Interviewer: The target is a leucine-rich repeat domain-containing protein from Eggerthia catenaformis: MGTKAFTGESTIIGLRLADTITTVEENSFAENKNLKIFIAGKGLSELKNYSLYHSLELKEIYLNKDLRKIGAQSFVWCSSLEKVVIPGKTTDVHTAAFYNCSDMVNVYGVKGSSAEKAANYNKIPFREL

The starting binder is a nanobody, numbered sequentially along its chain: QVQLQESGGGSVQAGGSLTLSCAASGYTYSILVRGWFRQAPGKENEGVAAISSSSGTTTYADSVKGRFTISRDNAKDTVYLRMNSLKPEDTAIYYCASFQLDKEKLYWYYYWGQGTQVTVSS

Modelled complex:
Amino acid sequence: MGTKAFTGESTIIGLRLADTITTVEENSFAENKNLKIFIAGKGLSELKNYSLYHSLELKEIYLNKDLRKIGAQSFVWCSSLEKVVIPGKTTDVHTAAFYNCSDMVNVYGVKGSSAEKAANYNKIPFREL
Amino acid sequence: QVQLQESGGGSVQAGGSLTLSCAASGYTYSILVRGWFRQAPGKENEGVAAISSSSGTTTYADSVKGRFTISRDNAKDTVYLRMNSLKPEDTAIYYCASFQLDKEKLYWYYYWGQGTQVTVSS
Repeated sequence: MGTKAFTGESTIIGLRLADTITTVEENSFAENKNLKIFIAGKGLSELKNYSLYHSLELKEIYLNKDLRKIGAQSFVWCSSLEKVVIPGKTTDVHTAAFYNCSDMVNVYGVKGSSAEKAANYNKIPFREL
Repeated sequence: QVQLQESGGGSVQAGGSLTLSCAASGYTYSILVRGWFRQAPGKENEGVAAISSSSGTTTYADSVKGRFTISRDNAKDTVYLRMNSLKPEDTAIYYCASFQLDKEKLYWYYYWGQGTQVTVSS
């Protein structure tokens, strides 16, 4: 999670990222495997490929409106995932973002968005915010 | 405007227990997650526990897992943090927090209270 992930901000309440963090890199949550709730900070611009890889206990993800990109397999092997909220209408969600994700996941987002297209491609229920 | 009021702090000896409360009042958006963070003297803020409003899912920092329990009473708009087996390193100001969504703007708001002191002596 960039160079600022552990600066002591309140981002660790359900793991809300500091608003200064712009990128979540591959496997950035290796030491946060107990995390069940992830909340993006307002400055997050990109979830890179495999960024939340193998977060086995993660159940709920709340992303920010200004998020520009969600990479391929960002949620691979998030086997407990139930809810991903993607409020950005223009967020570019890779069609493989939810590959090998949980059978329980629902994507919440904006109708007509890339998030809806990625959810449909992976046969994941999409719900309008 | 949202107001968050913490209570229940105080002094206890190591091994003791306390329960913190956080009541919400005033205007609120759609509440998504409520939780607690703490700040010890000379240390960075640390997230402690959180609970999802929709599912009741709880999550804990590794430093408190097994000792602390977050719960809620939706009828009273209140969340609780039950702290057992307290240690001197749990000494901190504890703040409650509320993560909320403005559904019209699709914008996140994060509010916190004024804090309540918890002191754990050896």

Designer: All structures and binding effects here come from prediction, not measurement.

Interviewer: Does the binder substitution W108L, in CDR3, tend to improve or spoil binding?

Designer: It seems to do neither in the prediction, so the starting design remains the parent. W108 hydrogen-bonds to the backbone of target L63 and lies against L63, N64, V85 and P87. The smaller leucine reaches only N64, which suggests that the broad tryptophan contact is dispensable.

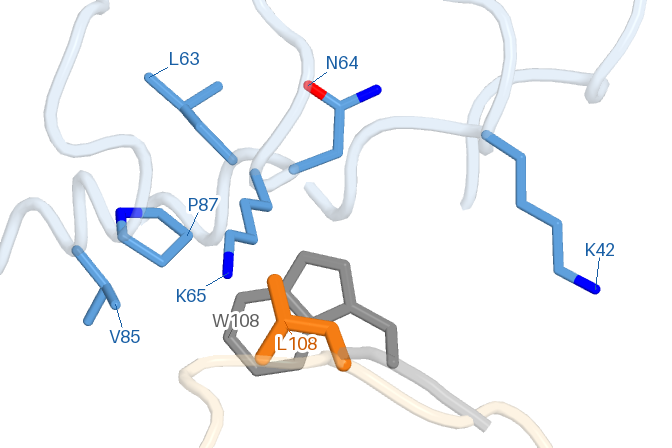
W108L near target L63, N64, V85 and P87, with the old side chain in gray, the new one in orange and target residues in blue. Each close-up shows one of several predicted models, with close polar atoms joined by dashes; a bond that most other predictions lack is treated as absent in the text.

Interviewer: Estimate whether K103Y, also in CDR3, improves, impairs or maintains binding.

Designer: It likely impairs binding, going by the prediction. K103 has no lasting contact with the target, while the tyrosine settles against target L129. That added hydrophobic contact doesn't explain the decline, and we keep the lysine.

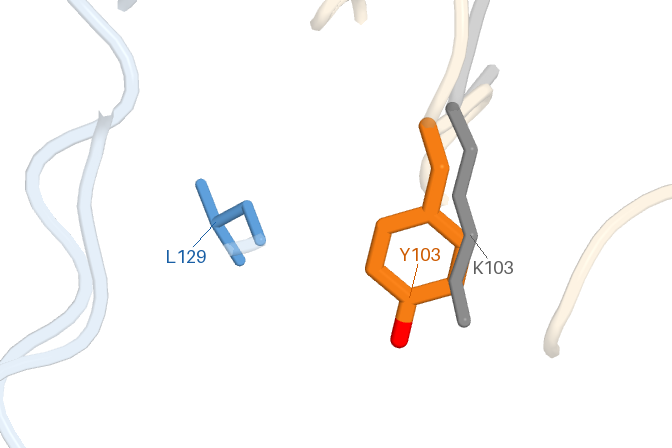
K103Y beside target L129.

Interviewer: How do you rate G35Y in CDR1 together with A50W in CDR2?

Designer: Very harmful, as computed. G35 makes no steady contact, and A50 just grazes target I13, G14 and I37. With both replaced, the binder has no reliable placement. Two large rings may not fit where such small residues sit, though I can't blame either alone.

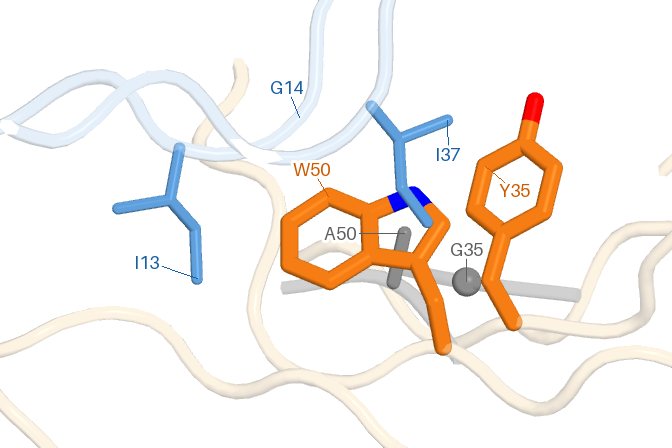
G35Y and A50W, with target I13, G14 and I37.

Interviewer: Can you tell me whether L106G, in CDR3, damages the interface?

Designer: Yes, predicted binding suffers. L106 rests against target L129, and glycine has no side chain to do so. The binder also shifts: its L32 leaves target Y62, and T59 and D62 lose their hydrogen bonds to the target's K36 backbone and N34. I infer that the leucine helps hold the whole binder in position.

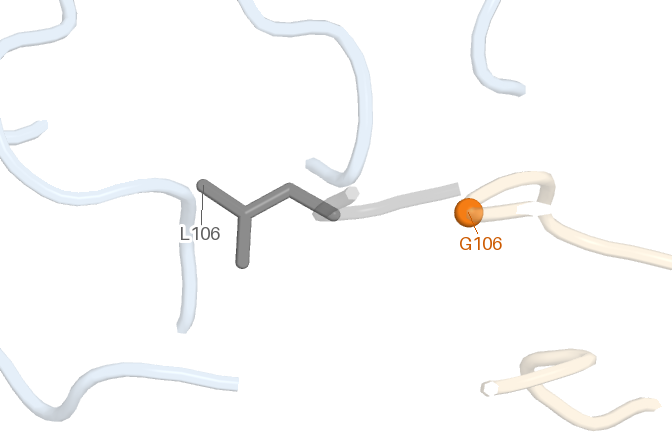
L106G, with the old binder laid onto the new pose and no target residue near enough to draw.

Interviewer: How would binding shift if the binder took on S52L and T57V in CDR2?

Designer: It is predicted to weaken sharply. In the parent, S52 hydrogen-bonds to target E60, and T57 lies against target K36 and I37. The variant has no dependable pose. Both substitutions remove a hydroxyl near an acidic side chain, possibly leaving it short of partners, but this step can't separate them.

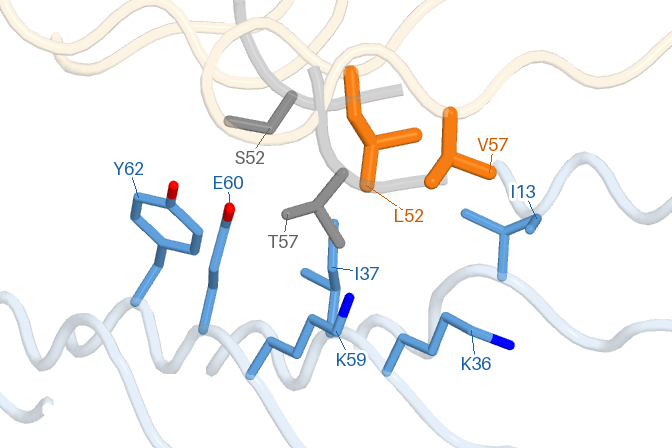
S52L and T57V, with target K36, I37, K59, E60 and Y62.

Interviewer: Do A50T and T58E, both in CDR2, tend to help or hurt?

Designer: They hurt badly in the prediction, and no convincing complex emerges. A50 only brushes target I13, G14 and I37, and T58 only brushes target K36, so those contacts explain little. Both variants that enlarge position 50 fare poorly, hinting at limited room, but each carries a second substitution.

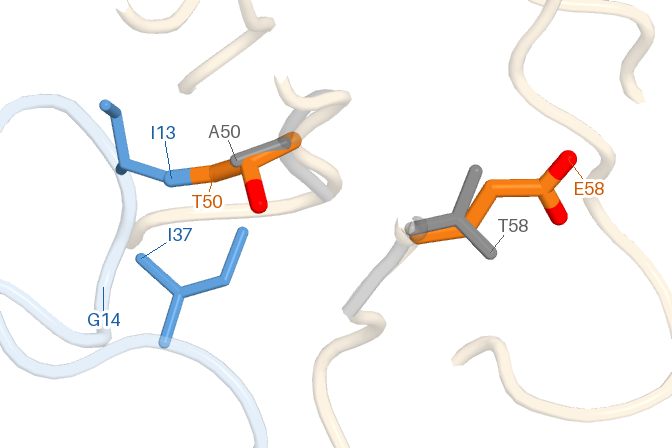
A50T and T58E, with target I13, G14 and I37.

Interviewer: What is your estimate for Y110L, in CDR3?

Designer: It is expected to impair binding severely. Y110 lies against R16 in a target loop, and with leucine the binder no longer settles anywhere with confidence. An aromatic ring can interact favorably with arginine's positive charge, whereas leucine offers that charge nothing, which may be the reason.

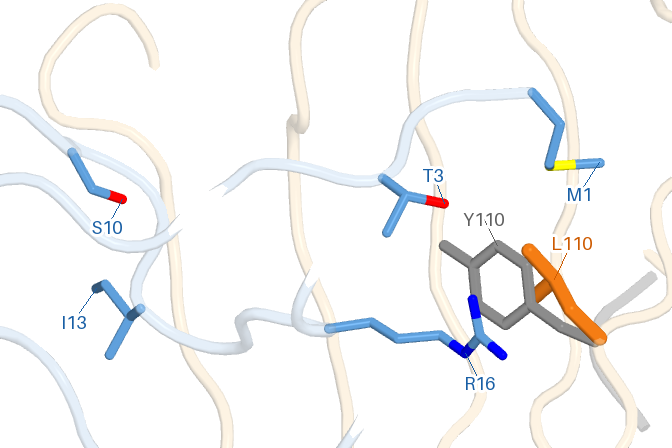
Y110L, with target R16 and nearby M1, T3, S10 and I13.

Interviewer: Rate T57A in CDR2 combined with L106V in CDR3.

Designer: Strongly harmful, by prediction. The parent's T57 meets target K36 and I37, and its L106 meets target L129. Both side chains get shorter, and the pose becomes uncertain. Lost reach at two separate patches is a plausible cause, though the share of each is unknown.

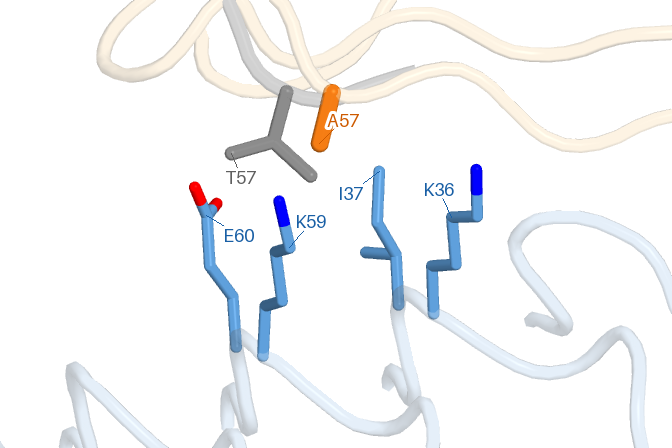
T57A, with target K36, I37, K59 and E60.

Interviewer: Would S54A in CDR2 with F99D in CDR3 damage the interface?

Designer: Yes, computed binding suffers heavily, and no trustworthy pose remains. S54 hydrogen-bonds to target K83, which alanine's side chain cannot do. F99 covers target I39 and Y62, a largely hydrophobic strand surface where a charged aspartate would be costly to bury. Either change could be responsible.

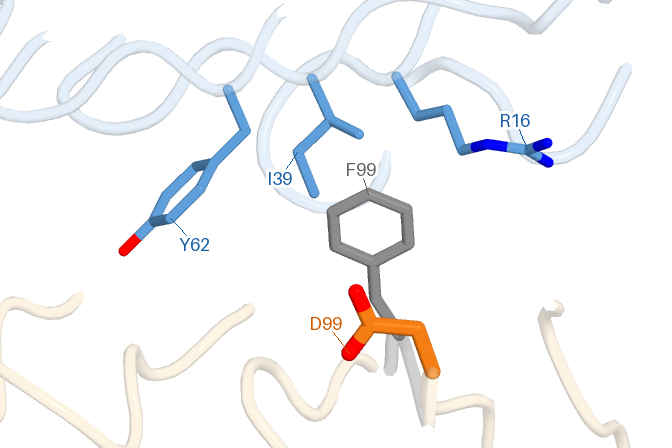
F99D, with the variant laid onto the earlier design's pose, beside target R16, I39 and Y62.

Interviewer: How would binding shift with F99L alone?

Designer: It is predicted to stay about level, so the parent is unchanged. Leucine covers target I39 and Y62 as phenylalanine does. Elsewhere, binder W108 gains contact with Y62, and the backbone of binder K105 loses its hydrogen bond to target K65. A hydrophobic side chain appears sufficient at 99, with or without a ring.

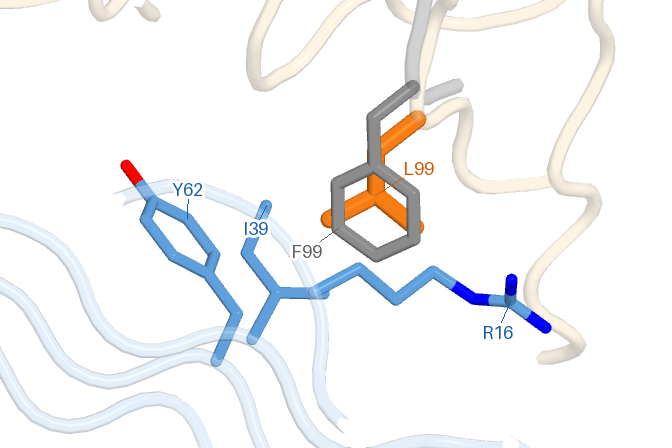
F99L, with target R16, I39 and Y62.

Interviewer: Does S52V, in CDR2, tend to improve or spoil binding?

Designer: It spoils predicted binding drastically. Valine cannot make the serine's hydrogen bond to target E60, and the binder finds no secure placement. This time the change at 52 stands alone, so the position clearly matters in the model. The missing hydroxyl, the branched bulk or both could be the cause.

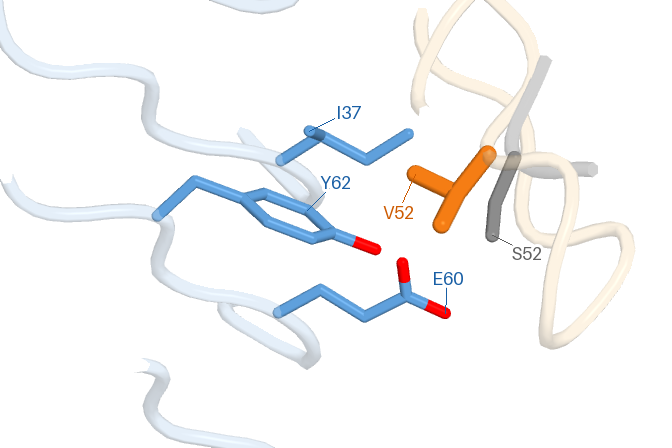
S52V, with the variant laid onto the earlier design's pose, beside target I37, E60 and Y62.

Interviewer: Estimate the effect of S55D, in the same loop.

Designer: I expect a large impairment, with no credible pose for the variant. S55 also donates a hydrogen bond to target E60. Aspartate replaces that donor with a negative charge beside another negative charge, so repulsion is the likely explanation.

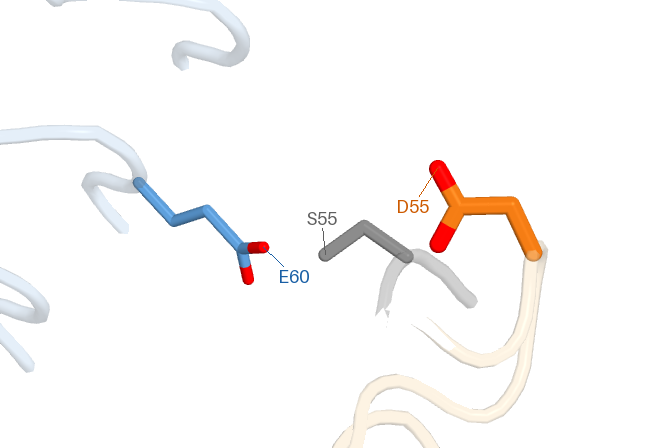
S55D beside target E60.

Interviewer: How do you rate S52N with S54F, again in CDR2?

Designer: Very harmful in the prediction. The parent's serines hydrogen-bond to target E60 and K83 respectively, and the variant can't be placed reliably. Asparagine is polar but larger than serine, and phenylalanine is bulky and cannot make the same bond to the lysine. Polarity alone may not suffice at 52, but the paired change leaves that open.

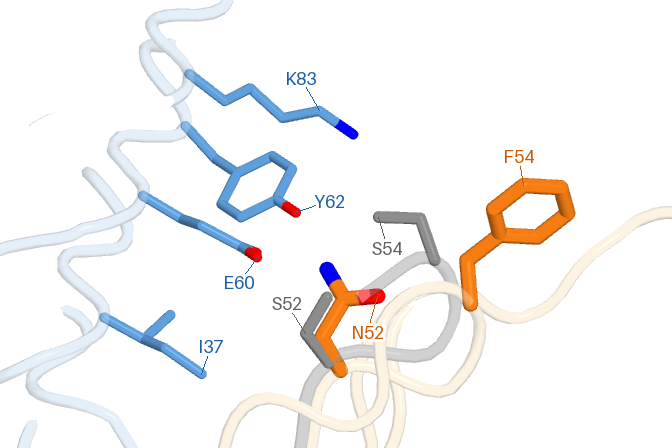
S52N and S54F, with the variant laid onto the earlier design's pose, beside target I37, E60, Y62 and K83.

Interviewer: Can you tell me whether Y107E, in CDR3, damages the interface?

Designer: No, it is predicted to benefit binding, and this variant becomes the parent. Y107 has no steady partner on the target, while the glutamate forms a salt bridge with K65 in a target loop. The gain probably comes from pairing opposite charges without giving up an existing contact.

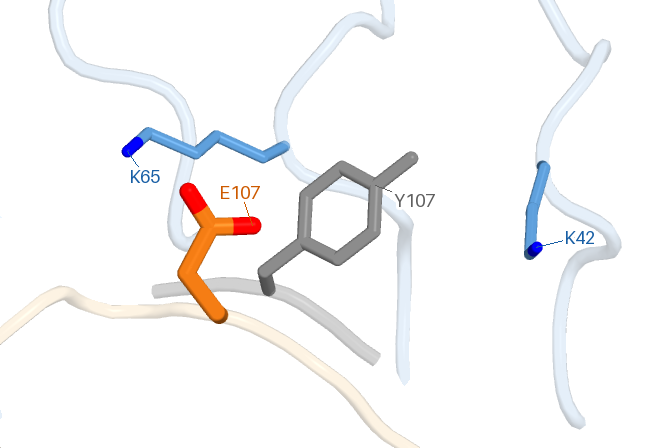
Y107E, with target K42 and K65.

Interviewer: How would binding shift if that parent took on S54D in CDR2 and Y110E in CDR3?

Designer: It would strengthen, as modelled, and both substitutions carry forward. At 54, the hydrogen bond to target K83 becomes a salt bridge. At 110, the ring's contact with target R16 gives way to a salt bridge too. Glutamate can complement arginine's charge, as the earlier leucine could not, though neither substitution can take the credit alone.

The pose moves as well. Binder T57 gains a hydrogen bond to target E60, F99 trades target Y62 for R16, and W108 loses its bond to the target's L63 backbone and its contact with N64.

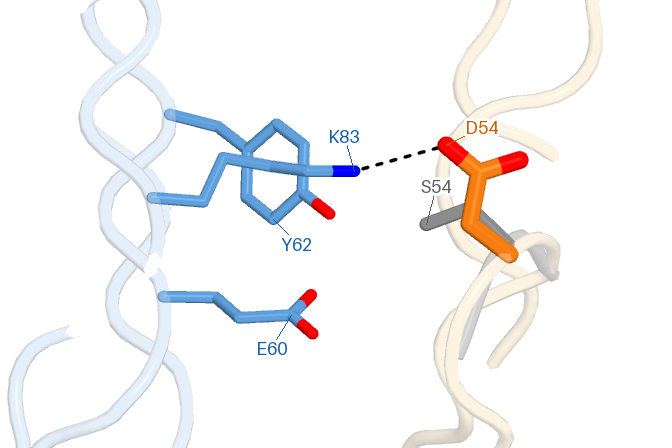
S54D, with target E60, Y62 and K83.

Interviewer: Does W108Y, in CDR3, tend to improve or spoil binding?

Designer: Seemingly neither, as computed, so the parent keeps tryptophan. W108 now leans on target Y62. Tyrosine instead hydrogen-bonds to the target's L63 backbone and touches L63, N64 and P87. As with leucine earlier, the contacts change to little effect, suggesting a tolerant position.

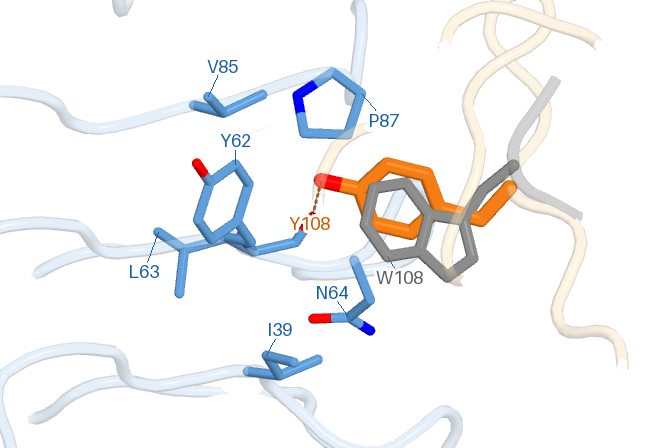
W108Y, with target I39, Y62, L63, N64, V85 and P87.

Interviewer: Estimate whether I51S with D54V, in CDR2, improves, impairs or maintains binding.

Designer: The pair impairs predicted binding and is dropped. Position 51 only skims target I37 with either residue. Valine at 54 loses the salt bridge to target K83 and finds no other steady contact, while binder E107 comes to rest against target K65. The lost charge pair is the obvious suspect, but removing the isoleucine could also unsettle the binder's own fold.

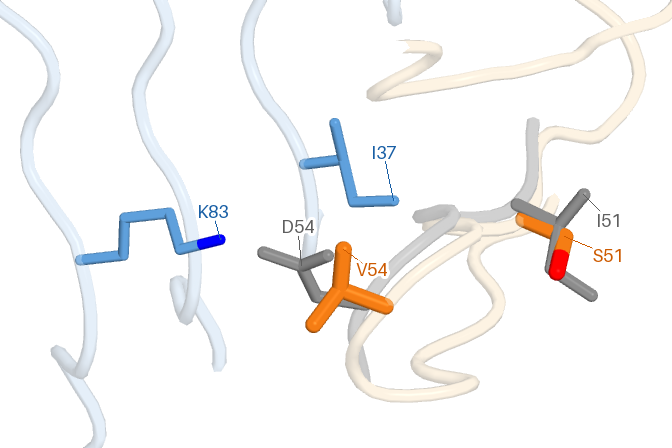
I51S and D54V, with target I37 and K83.

Interviewer: Which design comes out best overall?

Designer: The one carrying S54D, Y107E and Y110E: QVQLQESGGGSVQAGGSLTLSCAASGYTYSILVRGWFRQAPGKENEGVAAISSDSGTTTYADSVKGRFTISRDNAKDTVYLRMNSLKPEDTAIYYCASFQLDKEKLEWYEYWGQGTQVTVSS

Its predicted binding is far better than the starting design's, although the modelled interface is only moderately confident.

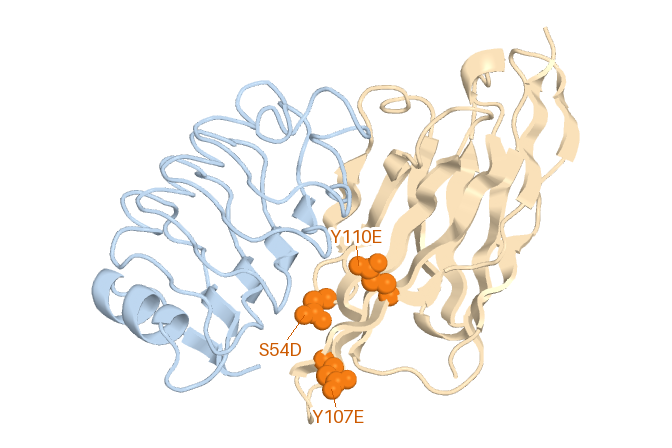
The final complex, with the target in pale blue, the binder in pale orange and side chains that differ from the start as orange spheres.

Interviewer: What does this target want from a binder?

Designer: The predictions favor acidic side chains facing its basic ones: binder D54 against K83 and E110 against R16, a benefit seen only as a pair. E107 helps on its own, though its salt bridge to K65 is not among the final model's steady contacts.

At target E60, they favor small hydroxyl-bearing donors, namely binder S52 and S55, joined by T57. Binder T59 and D62 add hydrogen bonds to the target's K36 backbone and N34.

Hydrophobic residues carry much of the rest. Binder L32, V33 and F99 cover the target's I39 and Y62 patch, F37 and A50 meet L15, and L101 and L106 meet L129. Leucine serves about equally at 99 in the starting design, and 108 accepts leucine or tyrosine where tried.

The predictions argue against an acid at 55, a bulkier or nonpolar residue at 52, leucine at 110, glycine at 106 and tyrosine at 103. On weaker evidence from paired substitutions, they also discourage enlarging 35 or 50, putting a charge at 99 and making 54 nonpolar.